Antibody variants against Staphylococcus aureus 30S ribosomal protein S2

Target sequence: MAQSSGFQGLAGPRGAPDDLKKLTGVSGAIEKKFNDLGIFHYWQLAELNHDTAHQIGEEVGLPSRADGWVAQAKAMTAEAE

Starting Fv, with heavy chain (HC) and light chain (LC) each numbered sequentially: VH: EVQLQQSGAELVRPGALVKLSCKASGFTITRNYIHWVKQRPEQGLEWIGRILPRLSITIYDPKFQGKASITADTSSNTAYLQLSSLTSEDTAVYYCARSGEYIDYRVMDYWGQGTSVTVSS VL: DIQMTQSPASLSVSVGETVTITCRASENINKELAWYQQKQGKSPQLLVYAASKLLDGVPSRFSGSGSGTQYSLKINSLQSEDFGNYYCQHTDQYTPPTFGGGTKLEIK

All structures and binding effects here come from computational predictions of the complex, not from measurement.

1. The first variant combines HC R106Y with LC Y94Q and ranks worse than the starting design, which remains the template. HC Arg106 forms a salt bridge with target Asp36, despite the like charge of target Lys32 nearby; tyrosine gives this up and only grazes target Ala11. LC Tyr94 lies against target Pro13, Pro17 and Phe40, whereas glutamine keeps only Phe40. Either the lost charge pair or the lost ring could account for the decline.

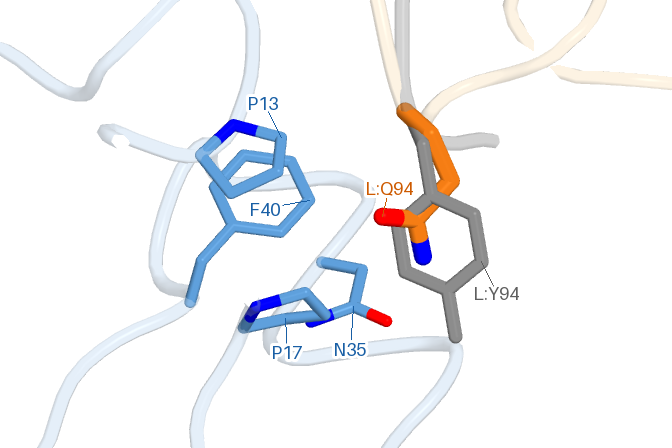
LC Y94Q near target Pro13, Pro17 and Phe40, with the old side chain gray, the new one orange and target residues blue. The close-ups each come from a single predicted structure, whose polar contacts are dashed; only those that persist from model to model count as bonds in the text.

2. With HC L55Y, I57S and D104E, predicted affinity is far lower. No reliable complex emerges, so only the old contacts can guide us. In CDR-H2, HC Leu55 rests against target Gln55 and Glu59, and HC Ile57 meets the hydrophobic target residues Phe7, Leu37 and Ile56. HC Asp104 merely brushes target Lys32. A small polar serine seems a poor match for that hydrophobic patch, though the swaps cannot be judged separately.

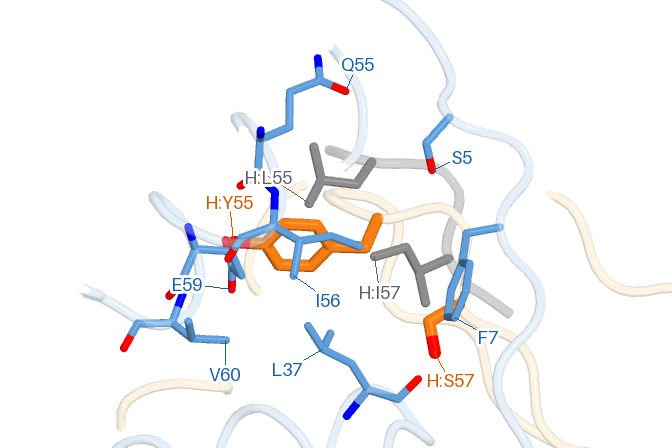
HC L55Y and I57S laid onto the template's pose, near target Phe7, Leu37, Gln55, Ile56 and Glu59.

3. Pairing HC L52D with R106L is predicted to diminish binding sharply. The model cannot place this variant with confidence. HC Leu52 normally touches target Glu59, so aspartate would put one negative charge beside another, while leucine at HC 106 cannot pair with target Asp36. Both swaps plausibly work against the acidic surface.

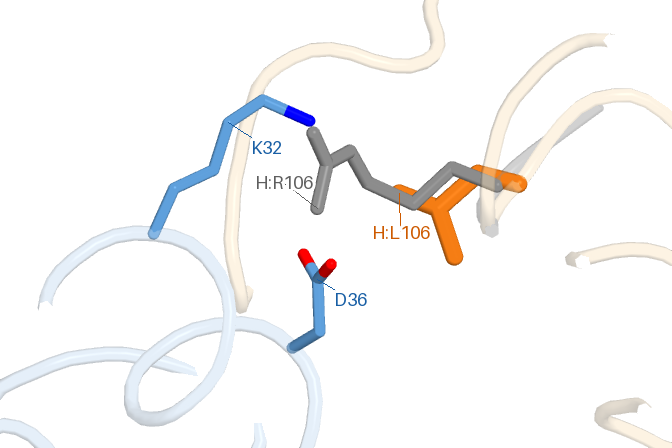
HC R106L laid onto the template's pose, near target Lys32 and Asp36.

4. HC R54Y, L55Q and Y105D together rank much worse. Again there is no dependable pose. The swaps remove the salt bridge from HC Arg54 to target Glu59, make HC 55 polar, and replace the HC Tyr105 ring next to target Asp36 with a like charge. Any of these could contribute.

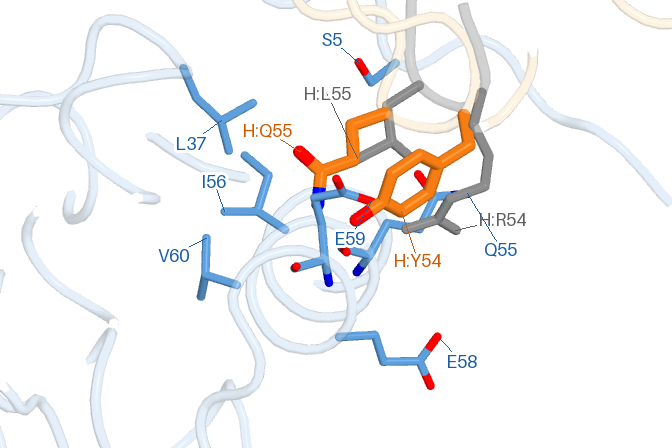
HC L55Q and R54Y laid onto the template's pose, near target Gln55, Glu58 and Glu59.

5. The single swap HC I59P is predicted to bind far more weakly. HC Ile59 nestles among target Gly9, Ala11, Leu37 and Gly38, and with proline no convincing complex forms. Proline has less reach and lacks a backbone NH. It may both underfill this site and distort the neighboring HC Thr58, whose backbone hydrogen-bonds to that of target Phe7 and Gly9.

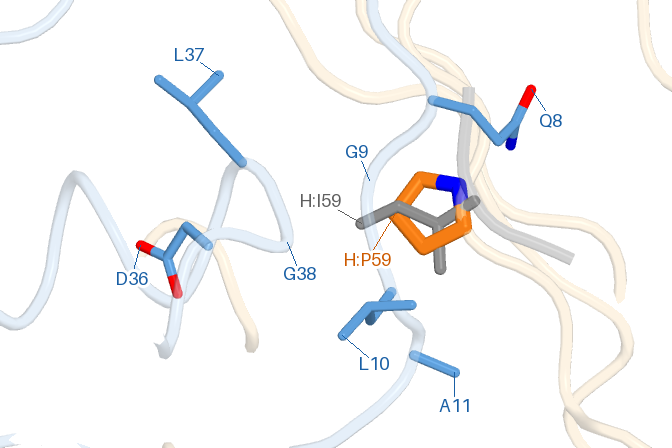
HC I59P near target Gly9, Ala11, Leu37 and Gly38.

6. HC R54K leaves predicted affinity about the same, and the template keeps arginine. Lysine makes the same salt bridge with target Glu59. This suggests that a positive charge on a long, flexible side chain is sufficient, with no special need for arginine's guanidinium group.

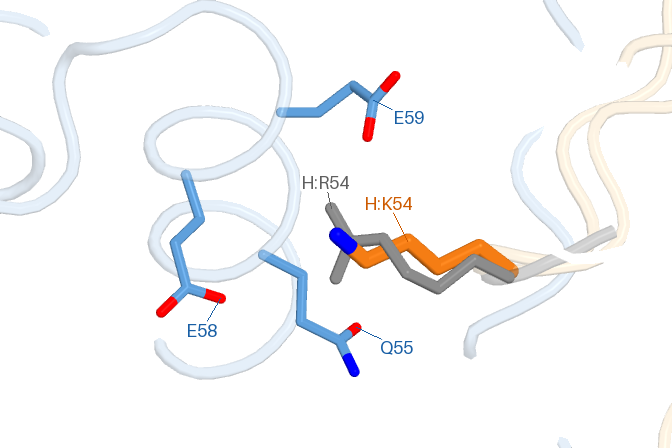
HC R54K near target Gln55, Glu58 and Glu59.

7. For HC L52G, the predicted affinity is much lower. Glycine loses the leucine's contact with target Glu59, and the surrounding contacts rearrange. HC Pro53 and Arg54 now lean on Glu59, and HC Ser56 gains a backbone hydrogen bond to target Phe7, but HC Leu55 lets go of target Gln55 and Glu59 and loses its hydrogen bond to target Ser5. The leucine at HC 52 may therefore help hold CDR-H2 in shape.

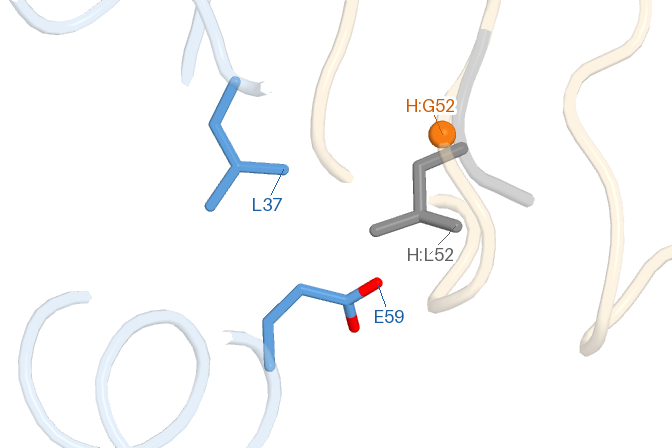
HC L52G near target Leu37 and Glu59.

8. HC I59T ranks far worse than the template. Threonine retains target Ala11 but loses Gly9, Leu37 and Gly38. It is β-branched like isoleucine, yet shorter and partly polar, so branching alone does not seem enough. The site appears to need nonpolar bulk.

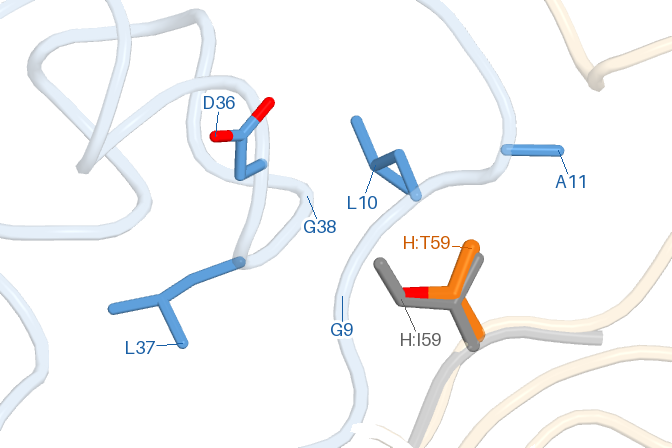
HC I59T near target Gly9, Ala11, Leu37 and Gly38.

9. A variant carrying HC I57T, E101Y and Y105L is predicted to bind much more weakly. Its position on the target is unresolved. Threonine would offer less hydrophobic surface to target Phe7, Leu37 and Ile56, and leucine replaces the ring beside target Asp36. HC Glu101 has no consistent contact to lose. The change at HC 57 is a reasonable suspect, but it is not isolated.

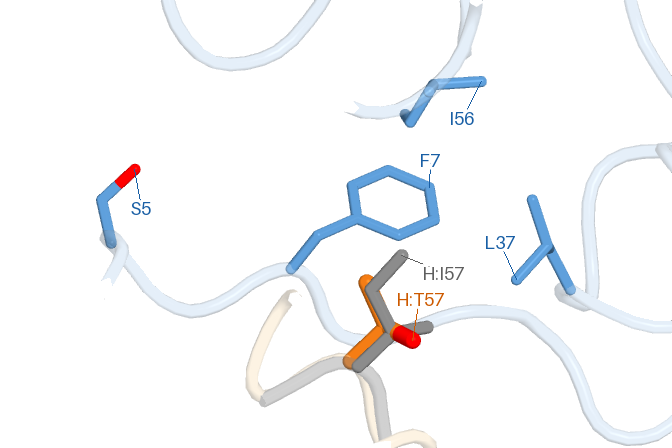
HC I57T near target Phe7, Leu37 and Ile56.

10. HC Y33W with S56N is predicted to boost binding, and this variant becomes the template. In CDR-H1, tryptophan trades the tyrosine's hydrogen bond to the target Asp36 backbone for nonpolar contact with target Leu37. HC Ser56 hydrogen-bonds to target Ser4; asparagine bonds to that residue's backbone, lies against target Gly6 and adds a backbone-to-backbone bond with target Phe7. The HC Leu55 backbone gains a bond to Ser4 and loses one to target Ser5, while HC Leu52 releases target Glu59 and HC Ile57 releases target Ile56. Better coverage of Leu37, closer pairing with the target's N-terminal segment, or both may outweigh these losses.

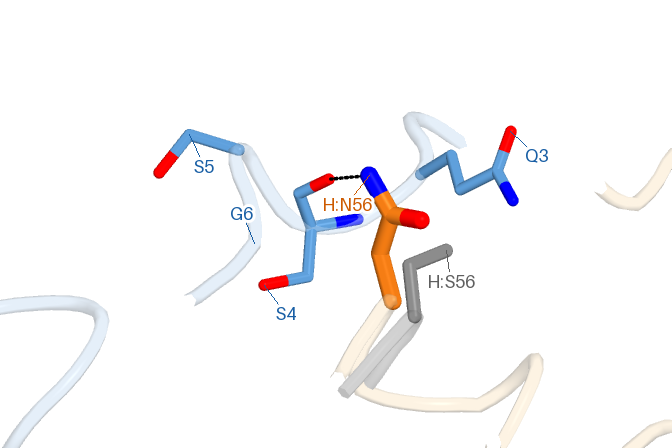
HC S56N near target Ser4, Ser5 and Gly6.

11. On the new template, HC R54Y plus I57T ranks much worse. Tyrosine touches target Gln55 and hydrogen-bonds to target Glu58, but the salt bridge with target Glu59 is gone. Threonine keeps target Phe7 and loses Leu37. Although HC Leu55 picks up target Leu37 and Ile56, HC Asp104 now sits near the like-charged target Asp36, and HC Gln65 loses its hydrogen bond to target Gln8. The new contacts apparently fail to make up for these changes.

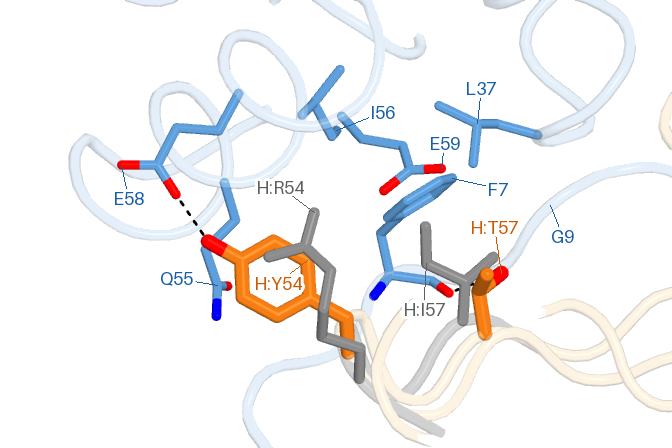
HC I57T and R54Y near target Phe7, Leu37, Gln55, Glu58 and Glu59.

12. Combining HC R50S and I59V with LC T95A is predicted to diminish binding greatly. Serine loses the hydrogen bond that HC Arg50 makes to the target Asp36 backbone. Valine keeps target Gly9 and Ala11 and adds Leu10, but no longer reaches Leu37. LC 95 only skims target Ala11 and Gly12 either way. HC Trp47 and Arg106 gain contacts with Ala11, and HC Leu55 with Leu37, yet the shortened HC side chains probably cost more than these supply.

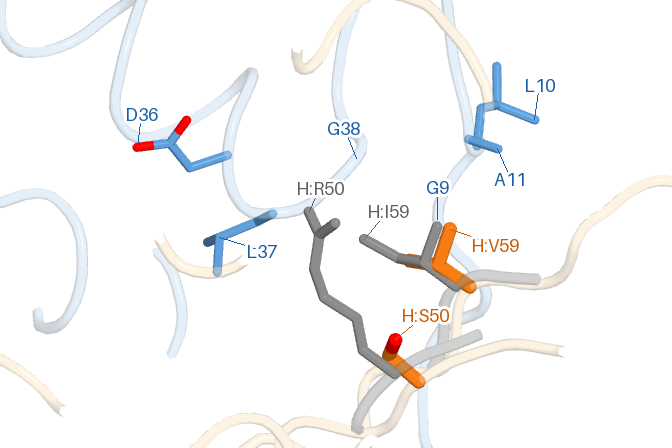
HC I59V and R50S near target Gly9, Leu10, Ala11, Asp36 and Leu37.

13. LC Q93P ranks about level with the template and is not adopted here. In CDR-L3, the glutamine makes only glancing contact with target Ala11, Lys32, Asn35, Asp36 and Phe40. Proline still brushes Ala11 and Phe40, and LC Tyr94 gains a hydrogen bond to Asn35. The glutamine side chain seems dispensable.

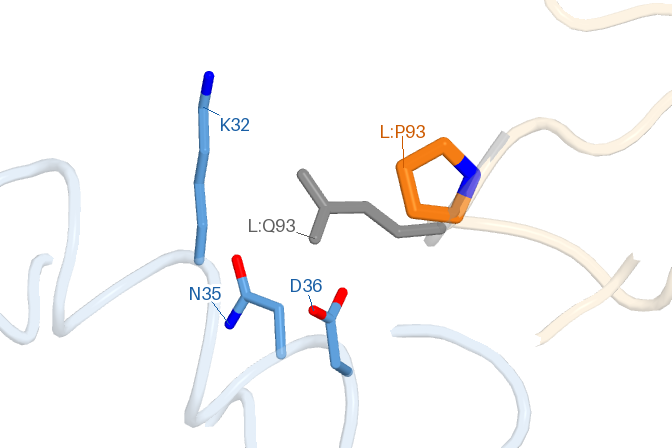
LC Q93P near target Lys32, Asn35 and Asp36.

14. Predicted affinity is far lower with HC P53H and R54N. Histidine loses the proline's faint contact with target Gln3, and the short, neutral asparagine only grazes target Glu59. HC Leu55 gains target Leu37 but loses its backbone bond to target Ser4. The result fits a need for positive charge at HC 54, although removing the proline could also loosen the loop.

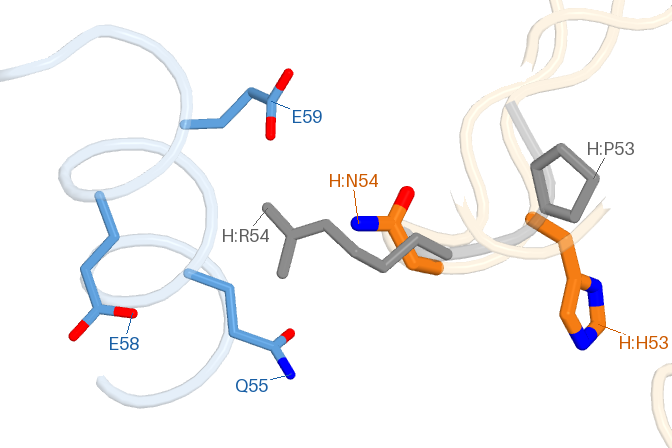
HC R54N and P53H near target Gln55, Glu58 and Glu59.

15. HC E101K, LC Q93P and LC T95S together are predicted to bind more tightly, and all three enter the template. The contacts do not explain why. HC 101 has no consistent target contact with either side chain, LC Ser95 skims target Ala11 and Gly12 as threonine does, and LC Pro93 brushes target Ala11 and Phe40. Since Q93P alone is neutral, the gain probably involves another swap or the combination. One possibility is that reversing the charge at HC 101 suits the acidic target surface from a distance.

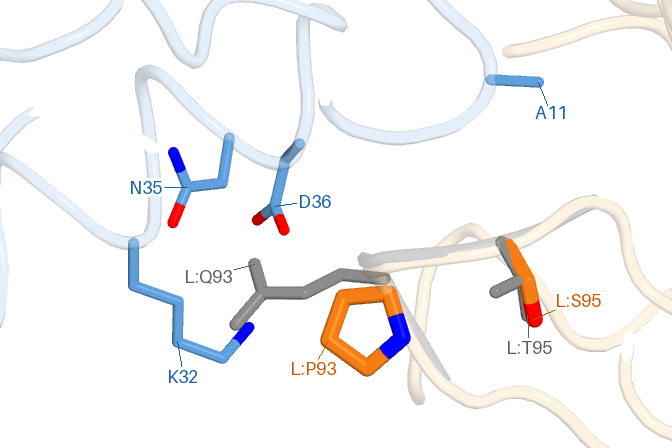
LC Q93P and T95S near target Ala11, Lys32, Asn35 and Asp36.

16. HC I59N is predicted to diminish binding severely, so the template keeps isoleucine. No trustworthy pose is found. Asparagine is close to isoleucine in length but would bring a polar amide among target Gly9, Ala11, Leu37 and Gly38. Together with the proline, threonine and valine variants, this points to a site that needs both size and hydrophobicity.

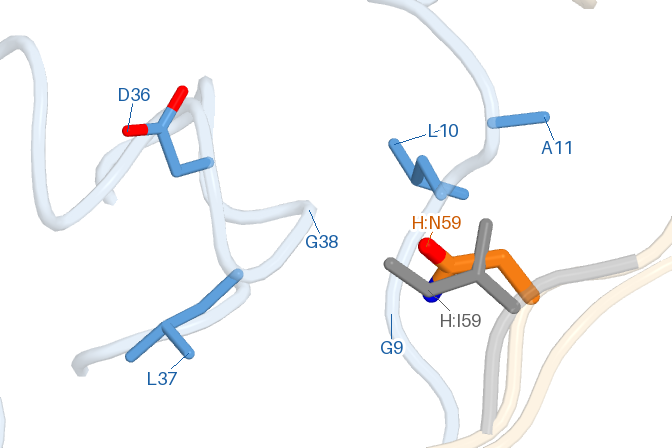
HC I59N near target Gly9, Ala11, Leu37 and Gly38.

17. HC Y105P ranks better and is carried forward. Proline sits against target Asp36 just as tyrosine does, so the aromatic ring appears unnecessary, and no new contact accounts for the gain. Proline may stiffen CDR-H3 in a shape that presents HC Arg106 to Asp36, something the earlier aspartate and leucine would not be expected to do.

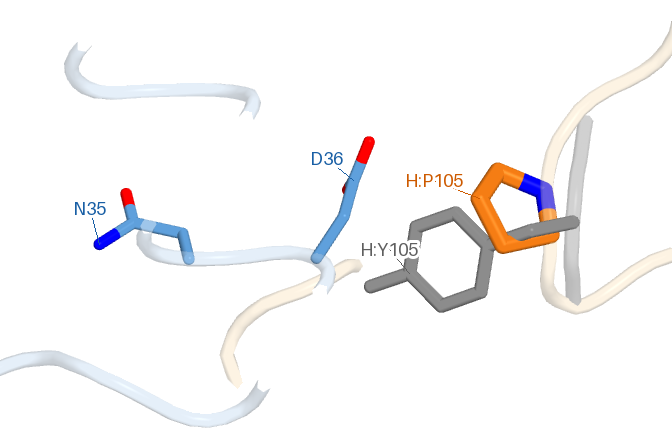
HC Y105P near target Asn35 and Asp36.

This last variant is the best overall and ranks far better than the start, with a confidently predicted interface. It carries HC Y33W, S56N, E101K and Y105P, and LC Q93P and T95S.

Final sequence: VH: EVQLQQSGAELVRPGALVKLSCKASGFTITRNWIHWVKQRPEQGLEWIGRILPRLNITIYDPKFQGKASITADTSSNTAYLQLSSLTSEDTAVYYCARSGKYIDPRVMDYWGQGTSVTVSS VL: DIQMTQSPASLSVSVGETVTITCRASENINKELAWYQQKQGKSPQLLVYAASKLLDGVPSRFSGSGSGTQYSLKINSLQSEDFGNYYCQHTDPYSPPTFGGGTKLEIK

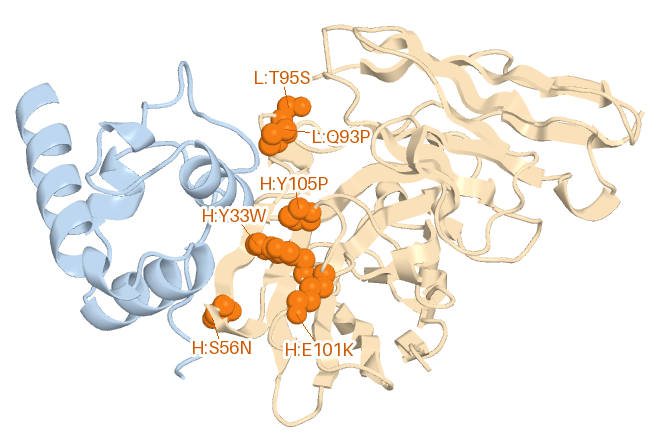
The whole final complex, with the target pale blue, the binder pale orange and side chains that differ from the start as orange spheres.

The predictions favor a binder centered on CDR-H2, with the backbone of HC Asn56 and Thr58 paired to target Phe7 and Gly9. Around target Leu37 they favor substantial nonpolar side chains: isoleucine at HC 59, most clearly, along with HC Ile57 and Trp33. Leucine at HC 52 seems to support this loop, and HC Leu55 covers target Gln55 and Glu59.

The acidic target residues appear to want positive partners: arginine or lysine at HC 54 for Glu59, and HC Arg106 for Asp36, whose backbone accepts a hydrogen bond from HC Arg50. Proline is favored at HC 105, and LC Tyr94 supplies a ring for target Pro13, Pro17 and Phe40.

The predictions argue against proline or polar residues at HC 59 and glycine at HC 52. On the weaker evidence of combined swaps, they also discourage shrinking HC 57, removing the positive charges at HC 50, 54 or 106, and placing acidic side chains beside target Asp36 or Glu59.